# Shaping a nanobody against HypA

Charged side chains give up favorable contact with water when buried, so a binder must offer them suitable partners while also fitting the nonpolar groups between them. That is the problem posed by this acid-rich site on HypA, a bacterial nickel chaperone for hydrogenase maturation.

Target sequence: MHETHLFKNILKYLEAEEKEASKKIAKIYVTISEFGTLTPEHFEDHCRETFSGTKWEDMDIEIDRIPFGPEFNITKIDFAN

Starting nanobody: QVQLQESGGGLVQPGGSLRLSCSASGSIISRYRLGWYRQALGKQRELVANIGPSGSTDYIDSVKGRFTISRDNAKNMVYLQMNSLKPEDTAVYFCNAKYRFIYRGGGGYNYWGQGTQVTVSS

This is the structural model for those sequences.
């Protein structure tokens, strides 16, 4: 997976979800496949780079490794008040 | 490992002010979400305020406008300024440090202090 493309898609997705909910995102839940090249550590590093200076800079992220499924998926979003 | 130590609790009259401090040792906390929780006698521990690594803050409704959380990363400190105190603010106050990346099934980086008593009574 090309990580730059992944993170551009994540940003677009989070903006759309905030707009639809009319609430700020406080936490996201993600899954990362055990069989892809994306590791949780690489994901963390990219999150720091991508979200720095954005409204999601302090967003909490819960990571679950899965043996089967897509290389990456956002499975749940918690909104702030 | 992060070790948290609260201070600044005490007895105060309604309408008074207190400032709680929490020092962290054992590791640098600049990448952690820091928070204050409280537990009144016979009740569950509840969030009061938290502050993210970049300084974003969040408060429960009952303390908005009265309490202010802040952090000093250079000193590894977090503070809770409590103004206009009410009897219902009486509780043990706990400092908390939580890493923003949480791993399901892995060891959590979620640390607690031992607490400091705040009592608001006439």
């Amino acid at each position: 997976m090309h990580e730059t493309h992944l993170f551009k898609n994540i940003l677009k997705y989070l903006e759309a979800e905030e707009k639809e909910a009319s609430k700020k995102i406080a936490k996201i839940y993600v899954t990362i496949s055990e069989f892809g090249t994306l590791t949780p550590e690489h994901f963390e590093d990219h999150c720091r780079e991508t979200f720095s200076g954005t409204k999601w800079e302090d967003m909490d992220i819960e990571i679950d490794r899965i043996p089967f499924g897509p290389e990456f998926n956002i499975t749940k979003i918690d909104f702030a008040n | 490992q992060v070790q948290l130590q609260e201070s600044g609790g005490g007895l105060v009259q309604p309408g008074g002010s207190l400032r709680l401090s929490c020092s962290a040792s054992g590791s640098i906390i600049s990448r952690y979400r820091l928070g204050w929780y409280r537990q009144a006698l016979g009740k569950q521990r509840e969030l009061v305020a938290n502050i993210g690594p970049s300084g974003s803050t969040d408060y429960i409704d009952s303390v908005k406008g009265r309490f202010t959380i802040s952090r000093d990363n250079a000193k590894n400190m977090v503070y809770l300024q409590m103004n206009s105190l009410k009897p219902e603010d009486t509780a043990v106050y706990f400092c908390n440090a939580k890493y923003r990346f949480i791993y399901r099934g892995g060891g959590g980086y979620n640390y607690w202090g031992q607490g400091t008593q705040v009592t608001v009574s006439s």

All structures and effects on binding here come from computation, not experiment. Numbering runs sequentially along each chain, without an antibody scheme. Mutations are always in the binder, and each round is compared with the reference, the best design so far.

## Round 1: I102V

Q: What does shortening this CDR3 side chain do?

A: I102V is predicted to be neutral, and the reference stays. Valine loses isoleucine's packing against target Glu62 but keeps the backbone hydrogen bonds to target Ile61 and Ile63, which may matter more.

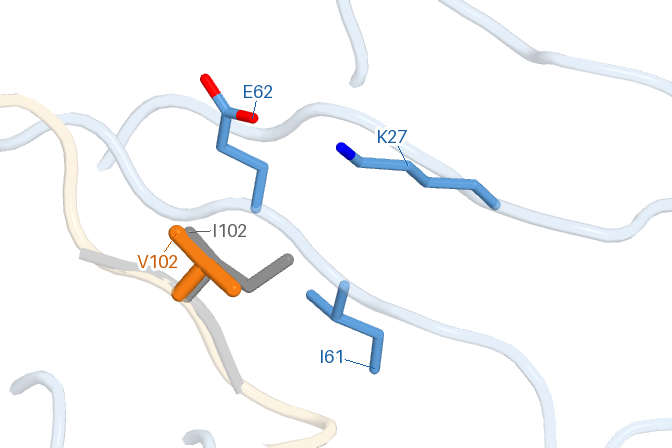
I102V near target Lys27, Ile61 and Glu62, with the old side chain gray, the new orange and target residues blue. Throughout, dashed lines are the polar contacts of just the one model drawn; a bond that most other predictions lack is treated as absent in the text.

## Round 2: G52P/G55E

Q: How does CDR2 respond to replacing two glycines?

A: G52P/G55E is predicted to be damaging. Both glycines only graze target Asp58, and the variant has no reliable pose. Proline could strain the loop, or glutamate could repel that aspartate.

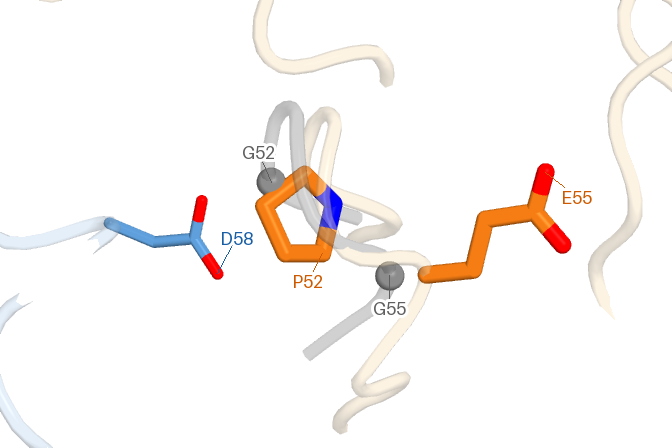
G52P/G55E beside target Asp58.

## Round 3: R100M

Q: Can methionine stand in for this CDR3 arginine?

A: R100M gives a predicted loss. Arg100 hydrogen-bonds to the backbone of target Glu57 and Met59 and pairs its own backbone with target Ile61. No placement is dependable for the variant, plausibly because methionine's side chain cannot donate hydrogen bonds.

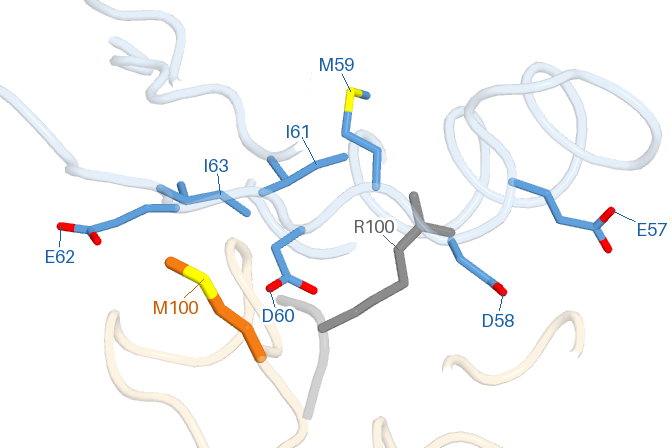
R100M, overlaid on the earlier pose, with target Glu57 through Ile63.

## Round 4: R33T/S54G/F101D

Q: What follows from changing all three CDRs?

A: R33T/S54G/F101D is predicted to bind more weakly, with an uncertain pose. In the reference, Arg33 salt-bridges target Asp60, Ser54 hydrogen-bonds to target Asp58, and Phe101 packs against target Glu44, Cys47 and Ile61. Swapping that ring for a carboxylate looks costly, but any of the mutations could contribute.

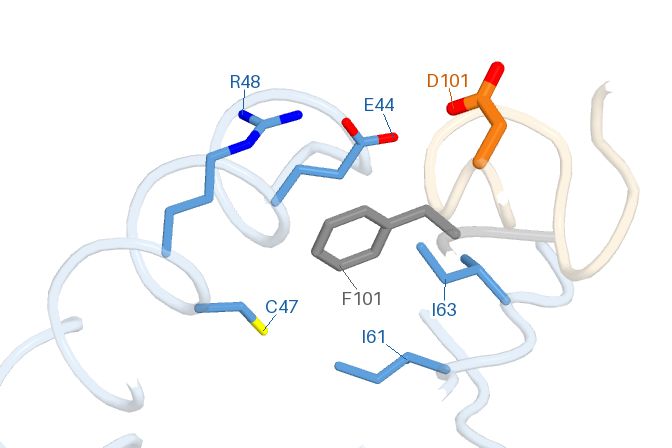
F101D, overlaid on the earlier pose, near target Glu44, Cys47 and Ile61.

## Round 5: S56K

Q: What does a lysine do here in CDR2?

A: S56K is predicted to be beneficial and becomes the reference. Serine's hydrogen bonds to target Asp58 give way to a salt bridge, and binder Lys98 gains one with target Asp60. Charge complementarity probably outweighs the packing lost at binder Pro53 and Ser54.

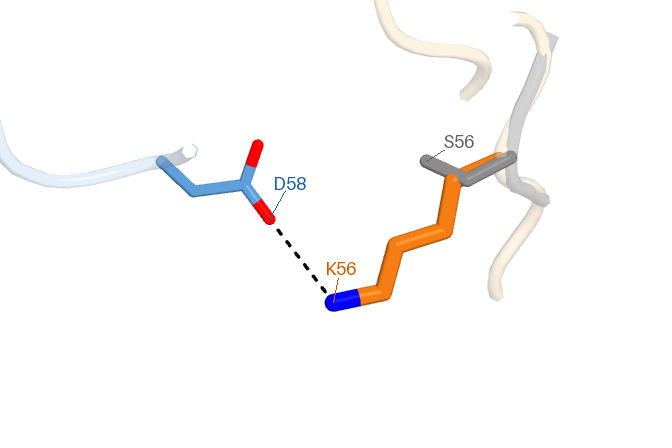
S56K beside target Asp58, with the old binder overlaid on the new pose.

## Round 6: R31D/R104P

Q: What happens when two arginines are replaced?

A: Predicted affinity is much lower for R31D/R104P, which cannot be placed confidently. Arg31 in CDR1 faces the like-charged target Arg48. Arg104 in CDR3 salt-bridges target Asp64 and shares a backbone hydrogen bond with target Ile63. Proline lacks both the charge and the backbone NH, making it the likelier cause.

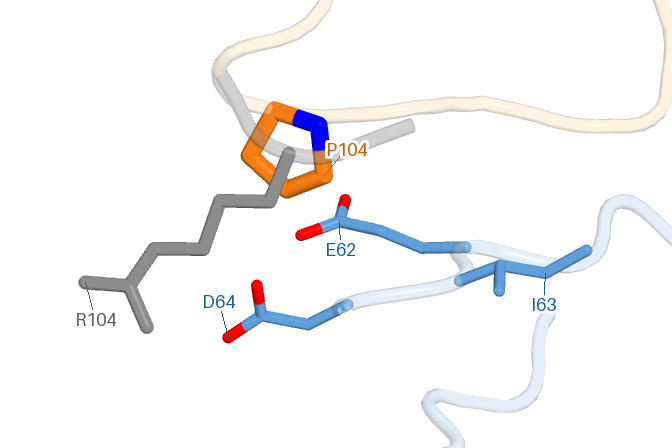
R104P near target Glu62, Ile63 and Asp64.

## Round 7: R31D/G52A/G106S

Q: How does the charge reversal fare with different partners?

A: R31D/G52A/G106S brings a predicted gain, and all three mutations are carried forward. Asp31 turns the like-charge encounter with target Arg48 into a salt bridge. Ala52 adds packing on target Asp58, while position 106 still makes no lasting contact. The first two changes offer plausible explanations, though neither is isolated.

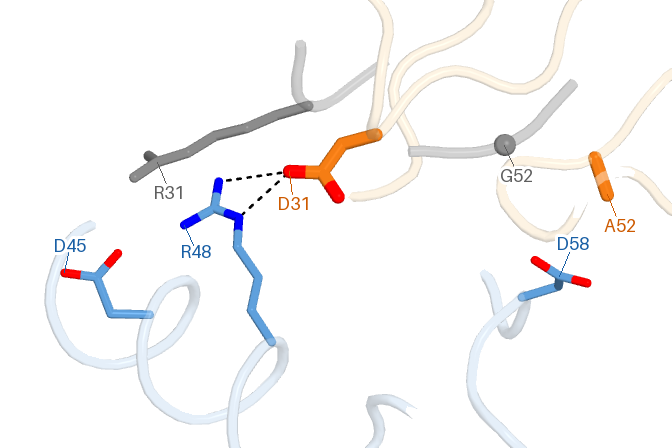
R31D and G52A with target Asp45, Arg48 and Asp58.

## Round 8: F101S/I102L

Q: What comes of altering this hydrophobic CDR3 pair?

A: F101S/I102L is predicted to be strongly deleterious and yields no trustworthy pose. Phe101 covers target Glu44, Cys47, Ile61 and Ile63, which serine is too small to do. Leucine may also disturb the backbone pairing at 102, since it favors strands less than isoleucine or valine.

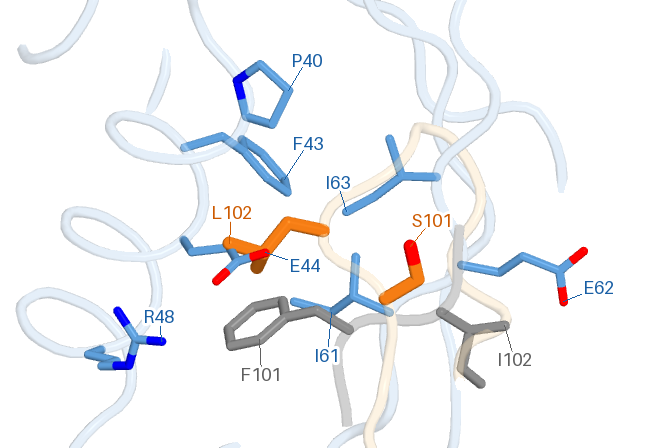
F101S/I102L, overlaid on the earlier pose, near target Phe43, Glu44, Ile61 and Ile63.

## Round 9: Y103F/R104E

Q: What about removing a hydroxyl and reversing a charge?

A: Y103F/R104E gives a large predicted loss, leaving the pose unresolved. Tyr103 packs on target Pro40, Glu44 and Ile63 and hydrogen-bonds to Glu44. Phenylalanine has no side-chain donor, and Glu104 would face the acidic target Asp64. Either could be responsible.

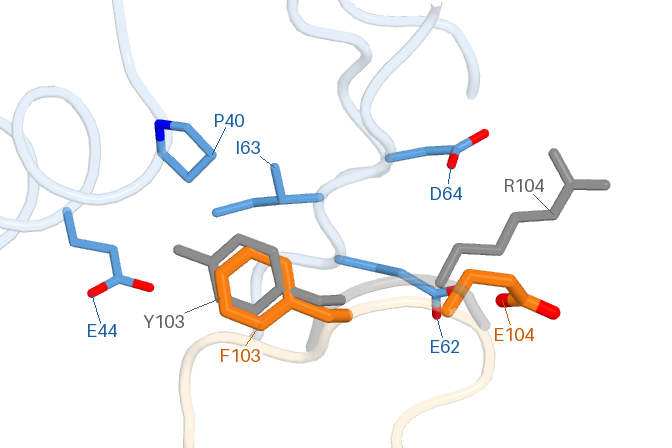
Y103F/R104E near target Pro40, Glu44, Ile63 and Asp64.

## Round 10: Y99I/Y103L

Q: Can aliphatic residues replace these CDR3 tyrosines?

A: Y99I/Y103L is predicted to bind far more weakly, without a credible pose. Both tyrosines pack against and hydrogen-bond to target Glu44, and Tyr99 also bonds to target Arg48. The replacements offer neither flat rings nor polar groups, which probably explains the drop.

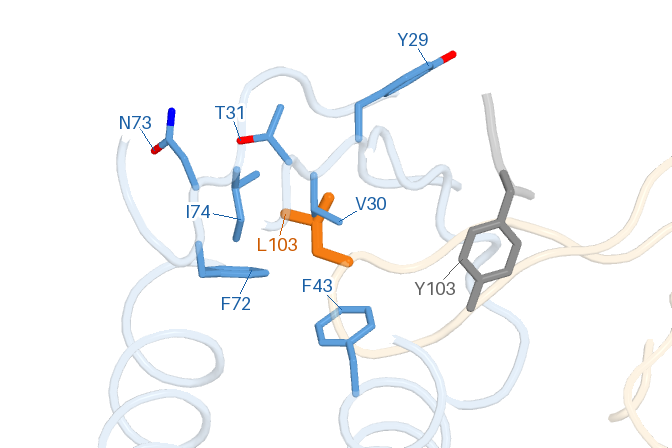
Y103L, overlaid on the earlier pose, with target residues including Tyr29, Phe43 and Phe72.

## Round 11: D58R/Y103W

Q: What do a CDR2 charge reversal and a larger ring do?

A: D58R/Y103W is predicted to be advantageous and becomes the reference. Trp103 keeps tyrosine's contacts, including the hydrogen bond to target Glu44, and extends to target Ile32, Phe43 and Arg65. Binder position 58 has no steady contact before or after. Fuller packing is the likelier explanation, although long-range attraction from the arginine could help.

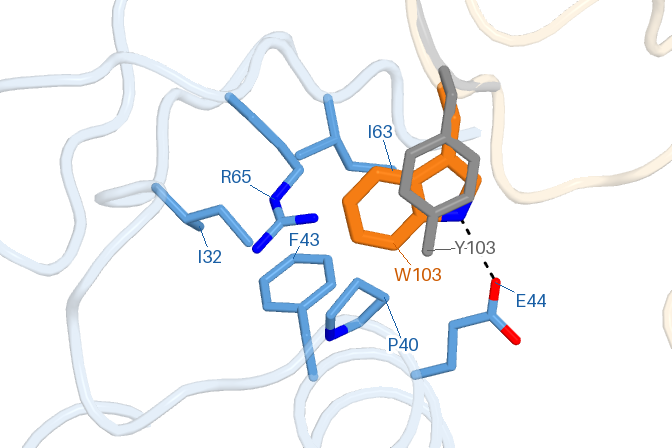
Y103W among target Ile32, Pro40, Phe43, Glu44, Ile63 and Arg65.

## Round 12: I28T/W103Y/R104P

Q: How does tyrosine fare beside proline, with a CDR1 change?

A: I28T/W103Y/R104P is predicted to be highly damaging. Tyr103 no longer reaches target Ile32, Phe43 or Arg65, and Pro104 gives up the backbone bond to target Ile63 and the packing on Asp64. Position 28 stays out of contact, so the CDR3 changes probably dominate.

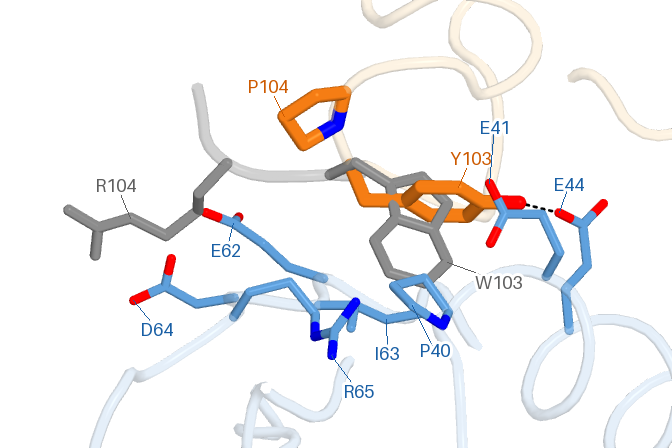
W103Y and R104P near target Pro40, Glu44, Ile63 and Asp64.

## Round 13: W103Y/R104P/G108N

Q: And if the third mutation lies in CDR3?

A: With W103Y/R104P/G108N, predicted affinity is again far lower. Tyr103 covers less surface than tryptophan, and Pro104 only brushes target Ile63. Neither glycine nor asparagine at 108 engages the target, pointing again to the shared pair.

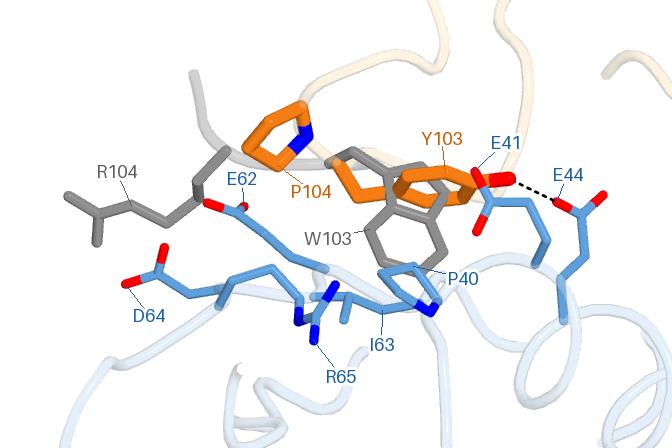
W103Y and R104P with target Pro40, Glu41, Glu44 and Ile63.

## Round 14: W103Y/Y109D

Q: What does tyrosine do with Arg104 retained?

A: W103Y/Y109D is a predicted loss, milder than the previous two. The hydrogen bond to target Glu44 survives, but packing on target Ile32, Phe43 and Arg65 disappears. This supports a role for tryptophan's size, though Asp109, despite making no stable contact, adds negative charge against an acidic target.

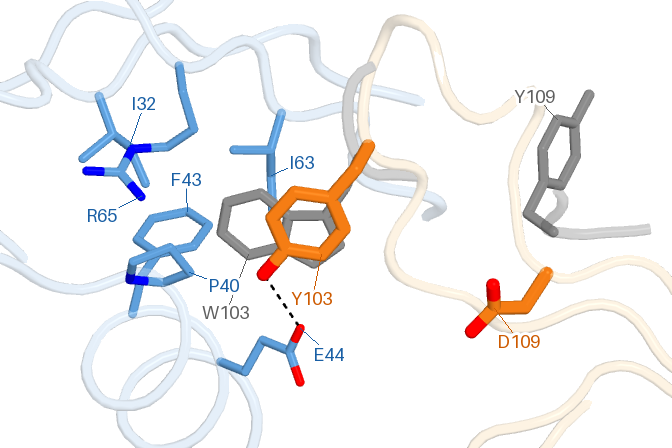
W103Y among target Ile32, Phe43, Glu44 and Arg65.

## Round 15: R33N/R100I/I102M

Q: What happens when residues meeting the target's backbone change together?

A: R33N/R100I/I102M is predicted to be severely deleterious, with no convincing pose. Arg33 bonds to the backbone of target Asp58, Arg100 to that of Glu57 and Met59, and Ile102 to that of Ile61 and Ile63. Losing the long arginine donors may dismantle this network, but the effects cannot be separated.

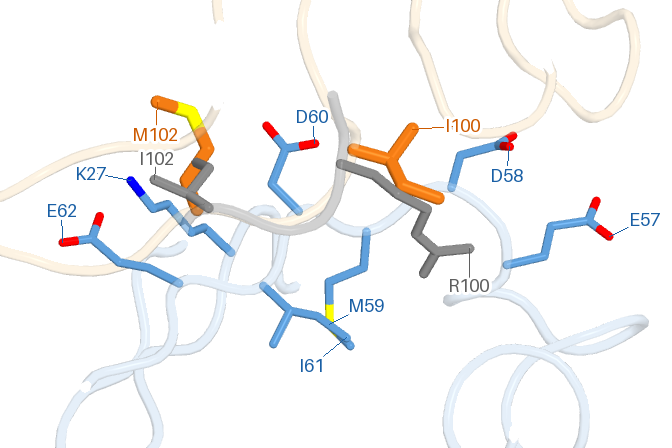
R100I and I102M, overlaid on the earlier pose, with target Glu57 through Glu62.

## Round 16: S54K/R100V

Q: What if a positive charge moves from CDR3 to CDR2?

A: S54K/R100V produces a large predicted loss and an indeterminate pose. Ser54 fits against target Glu57 and hydrogen-bonds to Asp58, where lysine may be too bulky. Valine, like methionine and isoleucine, cannot reproduce Arg100's side-chain hydrogen bonds.

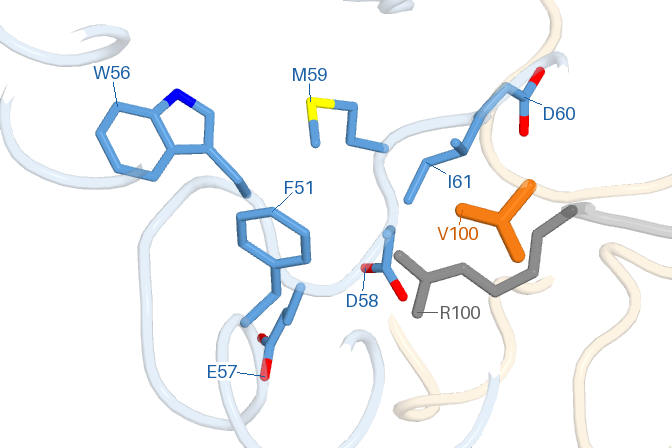
R100V, overlaid on the earlier pose, near target Glu57, Met59 and Ile61.

## Round 17: R104P

Q: What does this proline do alone?

A: R104P is predicted to bind much more weakly and has no reliable pose, so it could by itself account for the losses in rounds 6, 12 and 13. Arg104 here packs on target Asp64 and pairs its backbone with Ile63. Proline probably breaks that pairing.

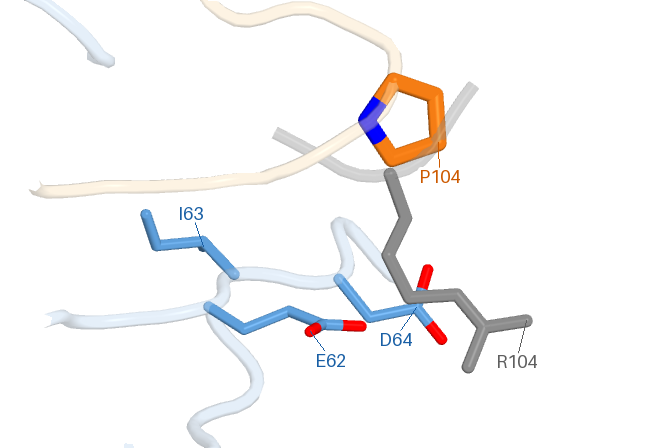
R104P, overlaid on the earlier pose, beside target Glu62, Ile63 and Asp64.

## The resulting design

The best design comes from round 11 and carries R31D/G52A/S56K/D58R/Y103W/G106S. It is predicted to bind far more tightly than the start, with moderate confidence in the modelled interface.

Final nanobody: QVQLQESGGGLVQPGGSLRLSCSASGSIISDYRLGWYRQALGKQRELVANIAPSGKTRYIDSVKGRFTISRDNAKNMVYLQMNSLKPEDTAVYFCNAKYRFIWRGSGGYNYWGQGTQVTVSS

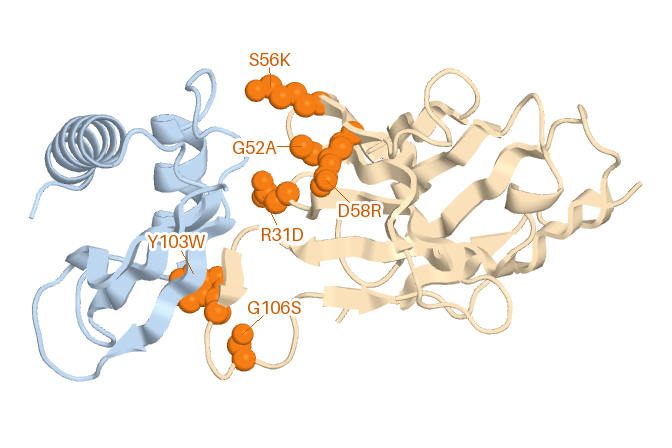
The final complex, with the target pale blue, the binder pale orange and mutated side chains as orange spheres.

## What this target wants

The predictions favor a CDR3 whose backbone at 100, 102 and 104 pairs with the target strand at Ile61 and Ile63. They favor arginine at binder positions 100 and 104, and isoleucine or valine at 102. Aromatics appear to carry the packing: binder Tyr99 against target Glu44, Phe101 between helix and strand, and Trp103 reaching target Ile32 and Phe43 while bonding to Glu44.

Around this core, the models favor locally matched charges: binder Asp31 opposite target Arg48, and binder Lys56 by the acidic loop, where it finally pairs with target Glu57. Binder Arg33 and the small Ala52 and Ser54 hold target Asp58.

The predictions argue most clearly against proline at 104 and a nonpolar residue at 100. On evidence from combined mutations only, they also disfavor shrinking the aromatics or placing acids beside the target's carboxylates.